The starting design is a 72-residue minibinder whose two helices lie against a largely helical target, a DUF1440 domain-containing protein from Pseudoroseomonas aestuarii.

Target sequence: MRWMVAGLLGGLAGGVATSVAMKGGRQAGLLHDTLDRRGEDWLDRMAGTRRRLGEAGTTLLEQSGHGMASLAFGAGYGALRAQLPHGSPALLGTAYGAGLYAVGIAGIAPRLGITEGERRAGPALAAQRLGMHVLFGLATALVAEAAHARLSASDR

Starting design: SARAIAIIVAFLKDFVKTLDSAVDELAEADEDEDKRILKKTVLKVFDQESAFMDAMDEDEEEEEEEERRRRR

Structure prediction before any mutation:
């Protein structure tokens, strides 16, 4: 199914976009307390990764998990898009990203102890986390749409 | 910083080129080749991102070292 392949490529793009935003934003002083650092701290608390793998190893493990999650959510977008014959990629991507935020960051992450919860995080951090997931959703949807169009054109 | 921007731009250029090439290959592939092309593409992008992260860390360390020298 061409939508699944397009979704995987979209997810790669979504993951790249969020990685650039988090890393670049931290170094520019625009972002603080980003989720990638929270993920590293959580890995260390749960499995002692800084002691066992060092700081660099913990970062690599978190980055690998981020990459794999991006692929999984990209494939999920593709699967959903295949069931929706119409829709704006911008609208669908925004909704998908917001939904991922609501389930993952507002729901699951605080229950796992990755974050303190969105109420305790406050509006600035919550907006940052929501915006990052909307960025992921938009990049995923736009790239998936473009890839699918190119693959469909080549199918003769 | 200008160096950090250059690192980001170089990474994004490499990623877009990789993605464009992957779509071209997938357009000509049968179903068995889809999996090989996707695996290759994913591994290449992960490697590109790792190099990007390393380059950004090195840039940050150099900026901190320069700042210490200027404050003396």
């Amino acid at each position: 199914m061409r939508w699944m392949v397009a979704g995987l490529l979209g997810g790669l793009a979504g993951g790249v976009a969020t990685s650039v935003a988090m890393k670049g934003g931290r170094q520019a002083g625009l972002l603080h307390d980003t989720l990638d650092r929270r993920g590293e701290d959580w890995l260390d608390r749960m499995a002692g990764t800084r002691r066992r793998l060092g700081e660099a190893g913990t970062t690599l493990l978190e980055q690998s998990g981020h990459g794999m999650a991006s692929l999984a959510f990209g494939a999920g977008y593709g699967a959903l898009r295949a069931q929706l014959p119409h829709g704006s990629p911008a609208l669908l991507g925004t909704a998908y990203g917001a939904g991922l935020y609501a389930v993952g960051i507002a729901g699951i992450a605080p229950r796992l102890g990755i974050t303190e919860g969105e109420r305790r995080a406050g509006p600035a951090l919550a907006a940052q986390r929501l915006g990052m997931h909307v960025l992921f959703g938009l990049a995923t949807a736009l790239v998936a749409e473009a890839a699918h169009a190119r693959l469909s054109a080549s199918d003769r | 910083s200008a160096r950090a921007i250059a690192i980001i731009v170089a990474f994004l250029k490499d990623f877009v080129k990789t993605l464009d090439s992957a779509v071209d290959e997938l357009a000509e592939a049968d179903e068995d080749e889809d999996k090989r092309i996707l695996k290759k593409t994913v591994l290449k992008v992960f490697d590109q991102e790792s190099a990007f992260m390393d380059a950004m860390d090195e840039d940050e360390e150099e900026e901190e070292e320069e700042e210490r020298r200027r404050r003396r």

Binder helix 1 lays I8, F11, F15 and L19 along a hydrophobic strip running from target V20 to L9, while its D20 and D24 form salt bridges with target R150. Helix 2 covers target V5, L12, G67 and L71, then reaches the polar target residues S19, K23, Q27 and Q63. Every structure and binding effect described here is computed, not measured. Each candidate mutates the binder and is compared with the template, the best design up to that point.

## Candidate 1: positions 26, 46 and 53

L26->S, F46->E and M53->F replace residues that touch target V5, G67, and K23 and Q63, respectively. The combination is predicted to impair binding severely, and no reliable pose emerges. Making two hydrophobic contact residues polar is a plausible cause, though their effects cannot be separated.

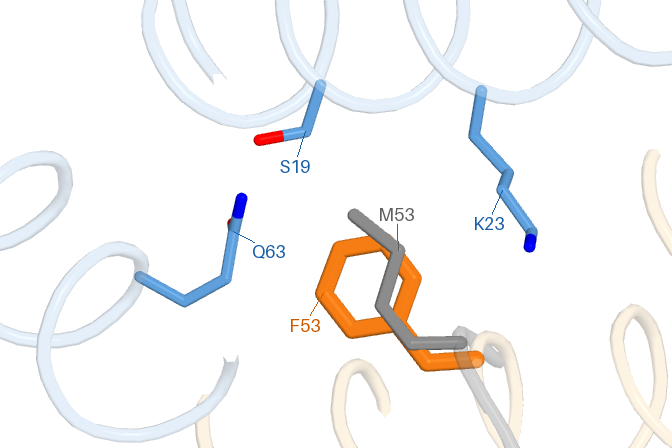
M53->F beside target S19, K23 and Q63, with the old side chain gray, the new one orange and target residues blue. In every panel, a dashed line is a polar contact in that particular model; the text follows the consensus of the predictions, so the two can differ.

## Candidate 2: position 53

M53->H alone changes the residue lying against target K23 and Q63. Computed binding goes up, and this becomes the template. Histidine keeps the same partners, while farther off binder E31 gains contact with target R2, and binder D34 with target V5. A polar ring may suit the lysine and glutamine better than methionine does, although no new hydrogen bond appears there.

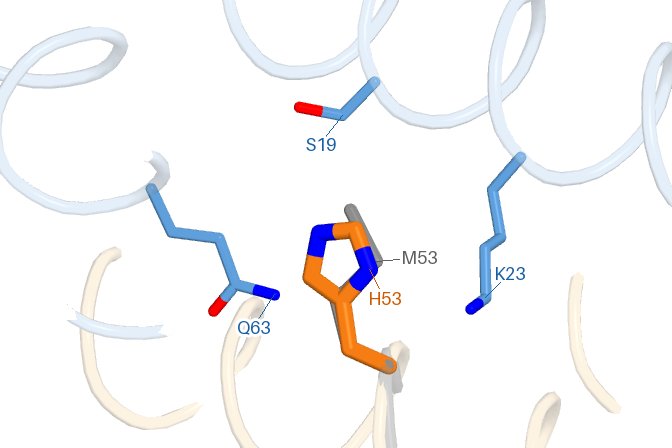
M53->H with target S19, K23 and Q63.

## Candidate 3: positions 20, 34 and 57

D20->S, D34->E and D57->T alter aspartates paired with target R150, R2 and K23, respectively. The candidate underperforms in silico and is set aside. S20 and T57 make no lasting contact, and E34 keeps only the packing on target V5. The lost salt bridges probably account for the decline.

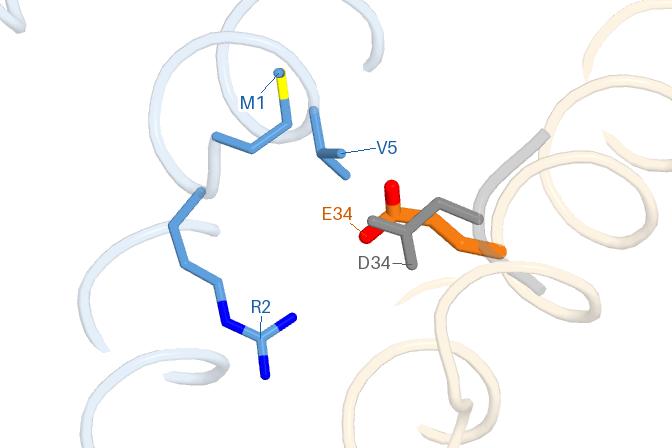
D34->E near target M1, R2 and V5.

## Candidate 4: positions 27, 45 and 53

A27->P changes a residue grazing target R2, L151 and S154. It comes with V45->I, over target L12, and H53->F, against target K23 and Q63. By the model, the result is much less likely to bind. P27 and F53 both pack against the target, but I45 makes only faint contact, and binder I8 and L26 leave target V20 and V5. Proline, which lacks a backbone amide hydrogen, may distort helix 1.

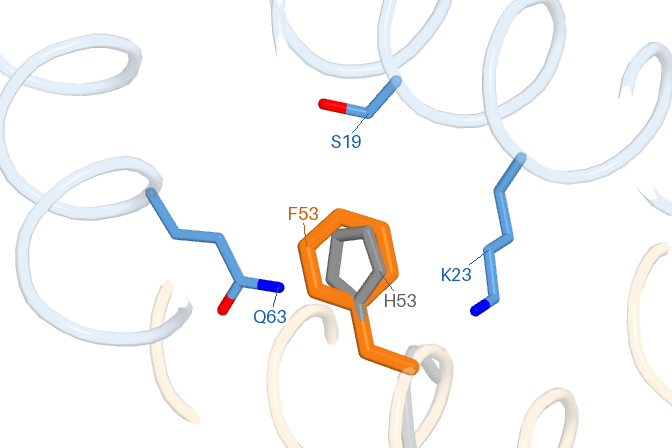
H53->F beside target S19, K23 and Q63.

## Candidate 5: positions 15, 19 and 46

F15->V, L19->E and F46->I affect residues covering target L12, A13 and V16, target L9, and target G67, in that order. Computed binding drops sharply, leaving no dependable pose. Shrinking two aromatic side chains while placing a charge on the hydrophobic strip probably undermines the center of the interface.

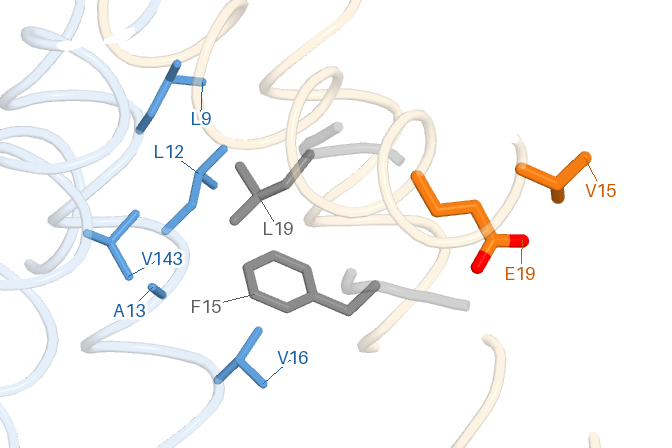
F15->V and L19->E, laid onto the template's pose, with target L9, L12, A13, V16 and V143.

## Candidate 6: position 56

M56->N shortens a residue that packs against target K23 and Q27 and hydrogen-bonds to Q27 through the backbone. Predicted binding is essentially unchanged, so the template stays. Asparagine only brushes these partners, and the binder loses contacts with target R2. New ones may compensate, including binder A4 and D59 with target Q27.

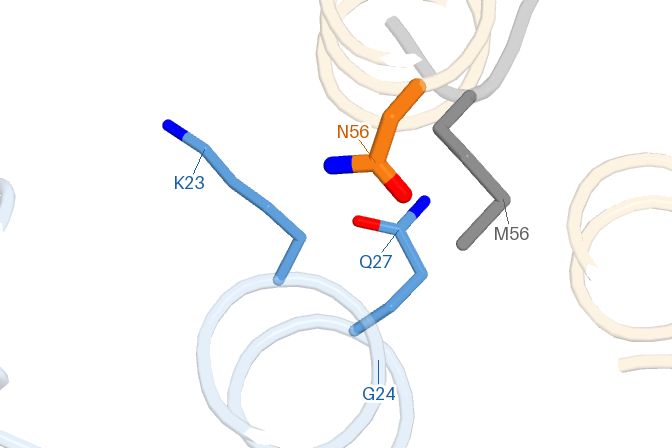
M56->N near target K23, G24 and Q27.

## Candidate 7: positions 24, 46 and 60

D24->F replaces a salt-bridge partner of target R150, F46->L the ring over target G67, and E60->L a neighbor of target Q27. This candidate underperforms badly in silico. L60 still meets Q27, but F24 hardly reaches R150 and L46 has no stable partner. Glycine leaves a hollow on a helix surface, which phenylalanine may fill better than leucine; the lost charge pair could matter too.

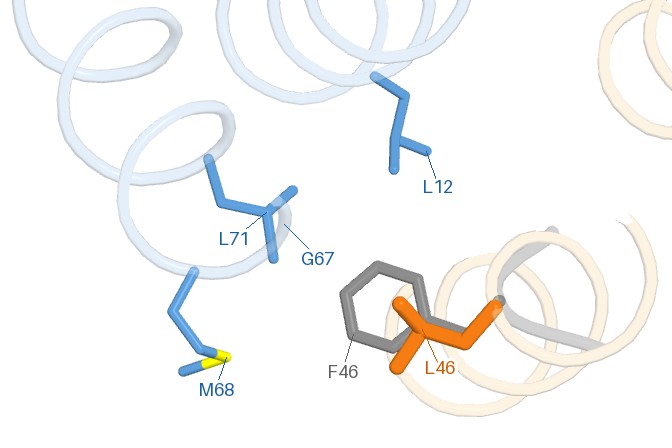
F46->L facing target L12, G67, M68 and L71.

## Candidate 8: position 23

V23->I adds a carbon to a side chain resting on target R150. Computed binding holds about level, and the mutation is not kept. Isoleucine extends to target L9 and A147 as well, so a wider reach does not by itself bring a predicted gain.

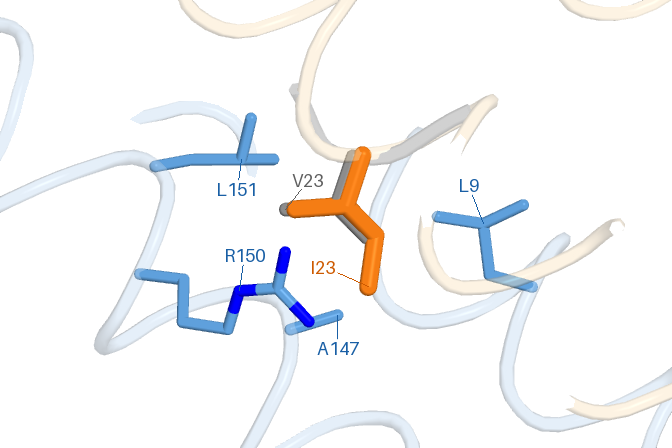
V23->I among target L9, A147, R150 and L151.

## Candidate 9: position 19

L19->K changes the leucine that packs against target L9. This single mutation is predicted to impair binding greatly. The lysine ends up near target R150, and binder E31 and D34 lose their hold on target R2 and V5. Lost hydrophobic packing and repulsion between positive charges are the likely reasons.

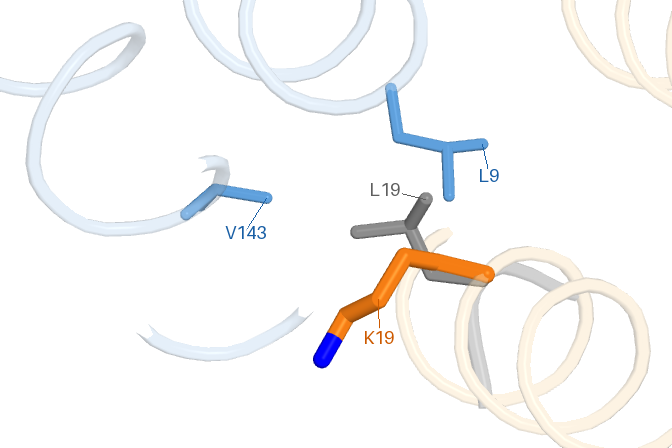
L19->K with target L9 and V143.

## Candidate 10: position 52

F52->D replaces the ring lying across target V20 and K23. The design becomes far less likely to bind, by the model, and has no well-defined pose. Although aspartate could in principle pair with lysine, this site appears to need a nonpolar surface over the valine and the lysine's hydrocarbon stem.

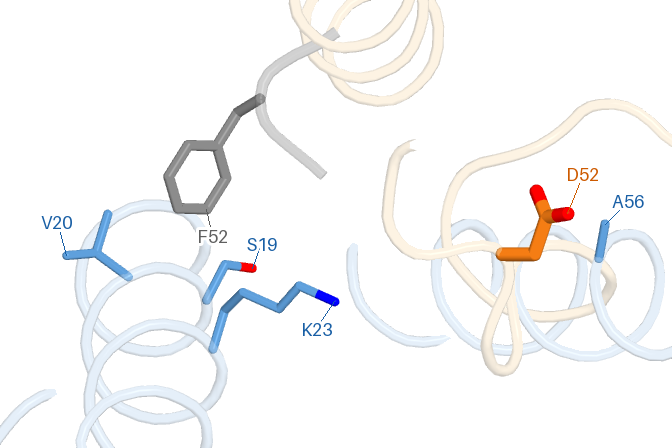
F52->D, placed on the template's pose, near target S19, V20, K23 and A56.

## Candidate 11: positions 4, 15 and 23

A4->K lengthens a residue with no regular target partner, F15->H changes the ring over target L12, A13 and V16, and V23->I returns beside target R150. Together they are predicted to improve binding, and all three enter the template. K4 reaches target Q27, H15 preserves the ring's contacts, and I23 spans target L9, A147, R150 and L151. Since V23->I alone made little difference, the gain presumably involves the other mutations or the combination.

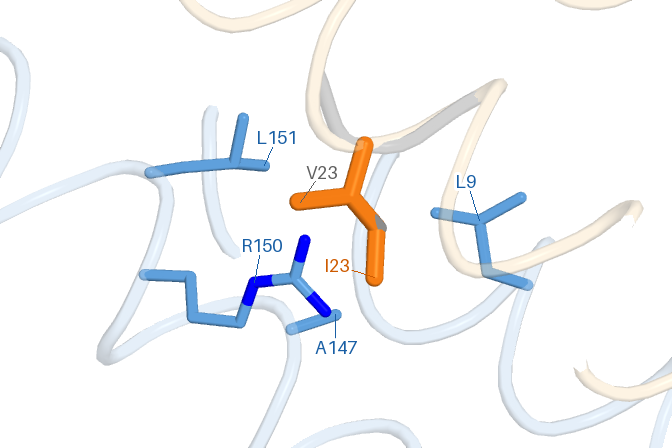
V23->I against target L9, A147, R150 and L151.

## Candidate 12: positions 4, 23 and 53

K4->S, I23->S and H53->S put serine at sites touching target Q27, the patch around target L151, and target K23 and Q63. Computed binding falls steeply. S4 hydrogen-bonds to Q27 and S53 to K23 and Q63, but S23 retains only target R150, and binder I8 and M56 lose contacts. The new hydrogen bonds apparently cannot repay the lost packing.

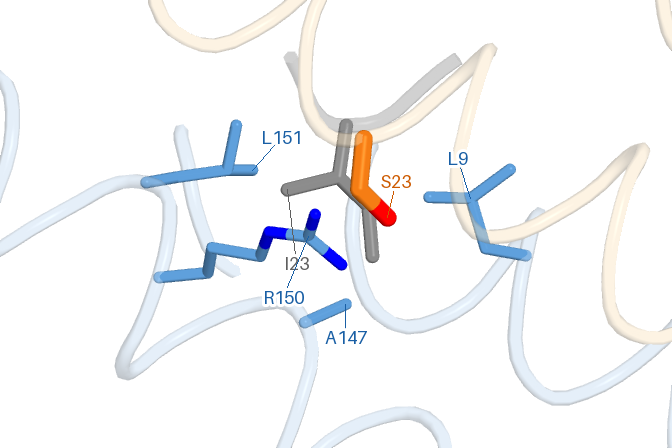
I23->S with target L9, A147, R150 and L151.

## Candidate 13: positions 23, 24 and 57

I23->V trims the residue spanning target L9, A147, R150 and L151, while D24->L and D57->Y replace the acids paired with target R150 and K23. The model rates this candidate less likely to bind. V23 gives up L9 and A147, L24 skims R150, and Y57 just grazes target Q27. As in candidate 3, the missing salt bridges are a likely cause.

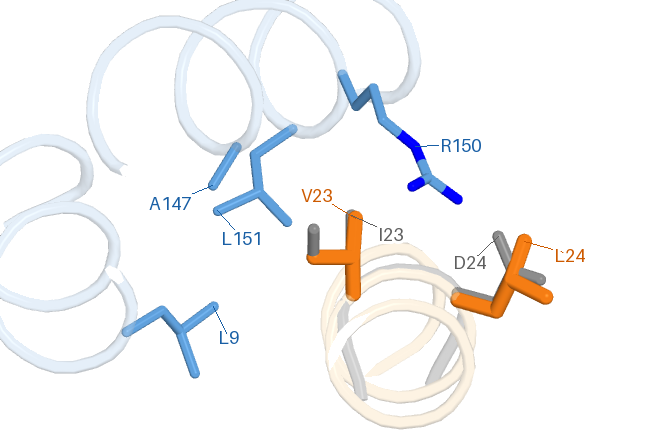
I23->V and D24->L beside target L9, A147, R150 and L151.

## Candidate 14: positions 4, 12 and 19

K4->R alters a contact with target Q27. L12->E and L19->K change binder leucines that lightly touch the target, the first at V16 and V20, the second at L9, L12, A13 and V143. The predicted loss of binding is large, with no trustworthy pose. L19->K was damaging alone and may suffice here, suggesting that even a lightly packed position can reject charge.

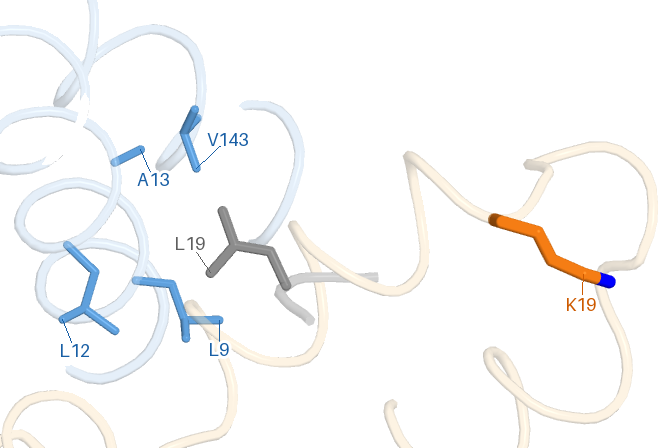
L19->K, overlaid on the template's pose, with target L9, L12, A13 and V143.

## Candidate 15: positions 24, 38 and 52

D24->E lengthens a partner of target R150, L38->H changes the residue on target V5, and F52->W enlarges the ring on target V20 and K23. The candidate underperforms by a wide margin in silico and finds no convincing pose. Histidine may be too polar for its site, or tryptophan too bulky, but neither is tested alone.

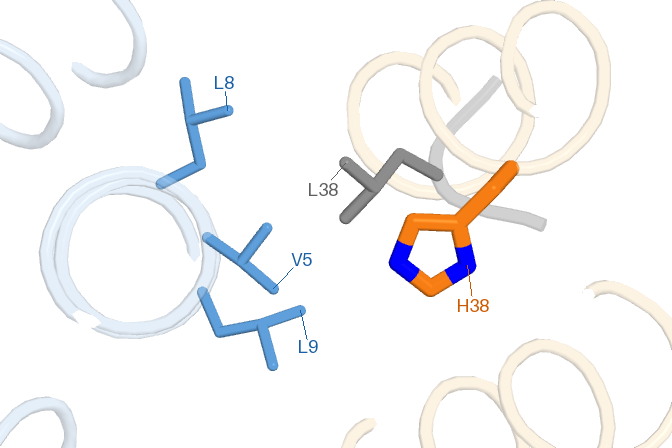
L38->H, set on the template's pose, near target V5, L8 and L9.

## Candidate 16: positions 24, 46 and 49

D24->Y, F46->L and E49->F replace a salt-bridge partner of target R150, the ring now covering target G67, M68 and L71, and a hydrogen-bond partner of target S19. Computed binding goes down heavily. F49 packs against S19, but Y24 scarcely meets R150, L46 again lacks a partner, and binder I8 and H15 lose packing on the hydrophobic strip. The echo of candidate 7 points to positions 24 and 46 without distinguishing them.

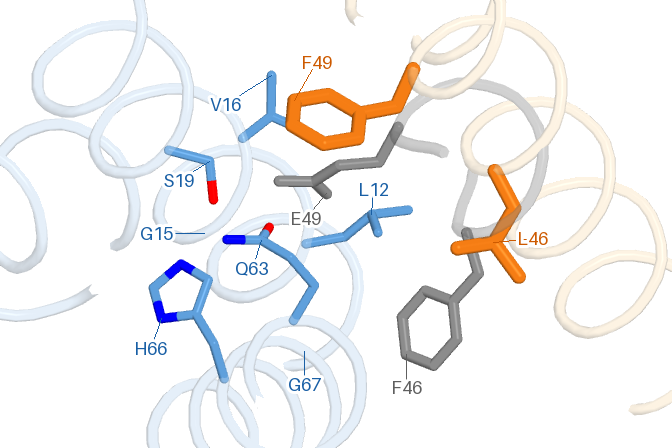
E49->F and F46->L with target L12, V16, S19, Q63, H66 and G67.

## Candidate 17: position 42

V42->I enlarges a residue seated on target L12 and L71. It performs about as well as the template in silico and is not adopted. Isoleucine touches the same leucines, so the extra carbon seems to be tolerated without adding anything.

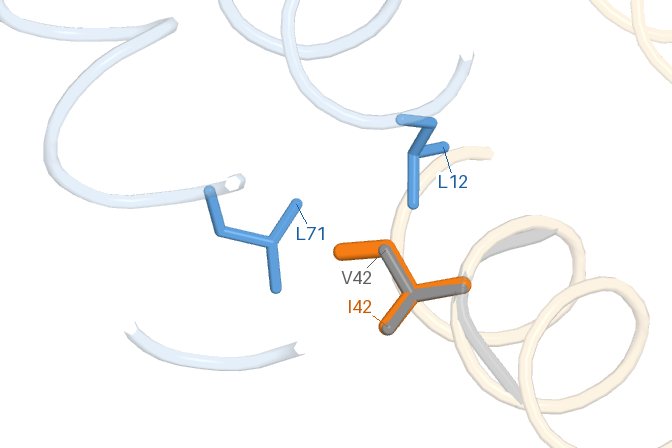
V42->I against target L12 and L71.

## Candidate 18: positions 34, 49 and 60

D34->E extends a residue brushing target M1 and V5, E49->T shortens the hydrogen-bond partner of target S19, and E60->H changes a neighbor of target Q27. The candidate outperforms the template in silico, and all three mutations are kept. E34 packs against V5, H60 stays on Q27, and T49 only lightly touches target V16 and S19. Removing a charge beside the hydrophobic strip may help, but the contacts do not clearly explain the gain.

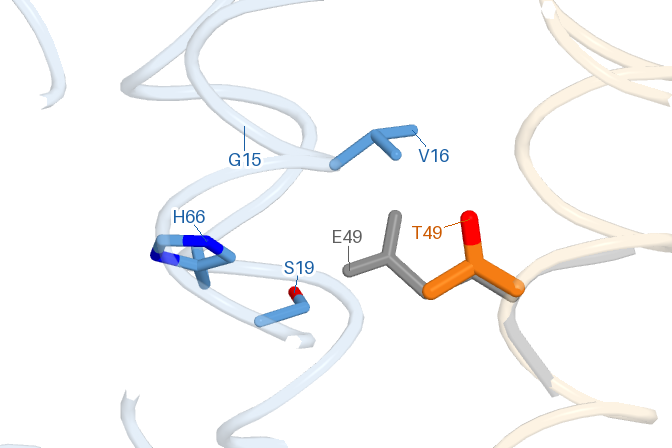
E49->T near target G15, V16, S19 and H66.

## The resulting design

Candidate 18 is the best design overall, carrying A4->K, F15->H, V23->I, D34->E, E49->T, M53->H and E60->H. Its interface is modelled with confidence, and it is predicted to bind far better than the starting design.

Final design: SARKIAIIVAFLKDHVKTLDSAIDELAEADEDEEKRILKKTVLKVFDQTSAFHDAMDEDHEEEEEEERRRRR

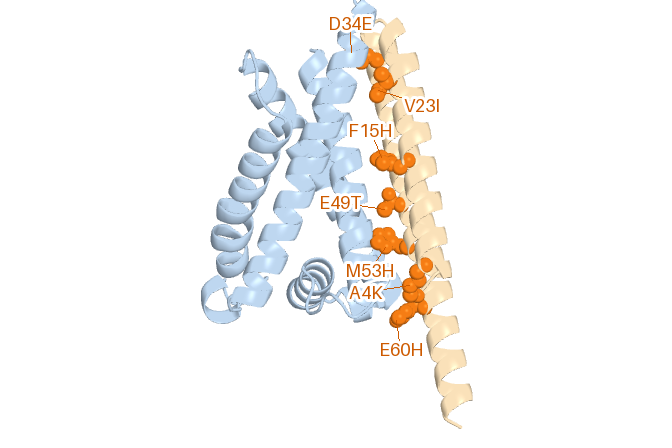
The final complex, with the target pale blue, the binder pale orange and side chains that differ from the start as orange spheres.

The predictions favor a binder that covers the target's hydrophobic strip from V5 to V20, using nonpolar side chains at binder positions 8, 11, 26, 38, 42 and 45 and a ring, phenylalanine or histidine, at 15. Single mutations argue most directly for keeping L19 near target L9 and F52 over target V20 and K23. Combined mutations also support F46 over target G67 and valine or isoleucine at 23.

Around this core, the model prefers aspartates at binder positions 20 and 24 for target R150 and at 57 for target K23, with histidine rather than methionine at 53. Binder K4 and H60 suit the edge at target Q27, though neither is tested alone, and position 56 tolerates asparagine. The predictions weigh against lysine at 19, aspartate at 52 and, less certainly, proline in helix 1, smaller side chains at 46, and trading salt bridges or packing for neutral groups that hardly reach the target.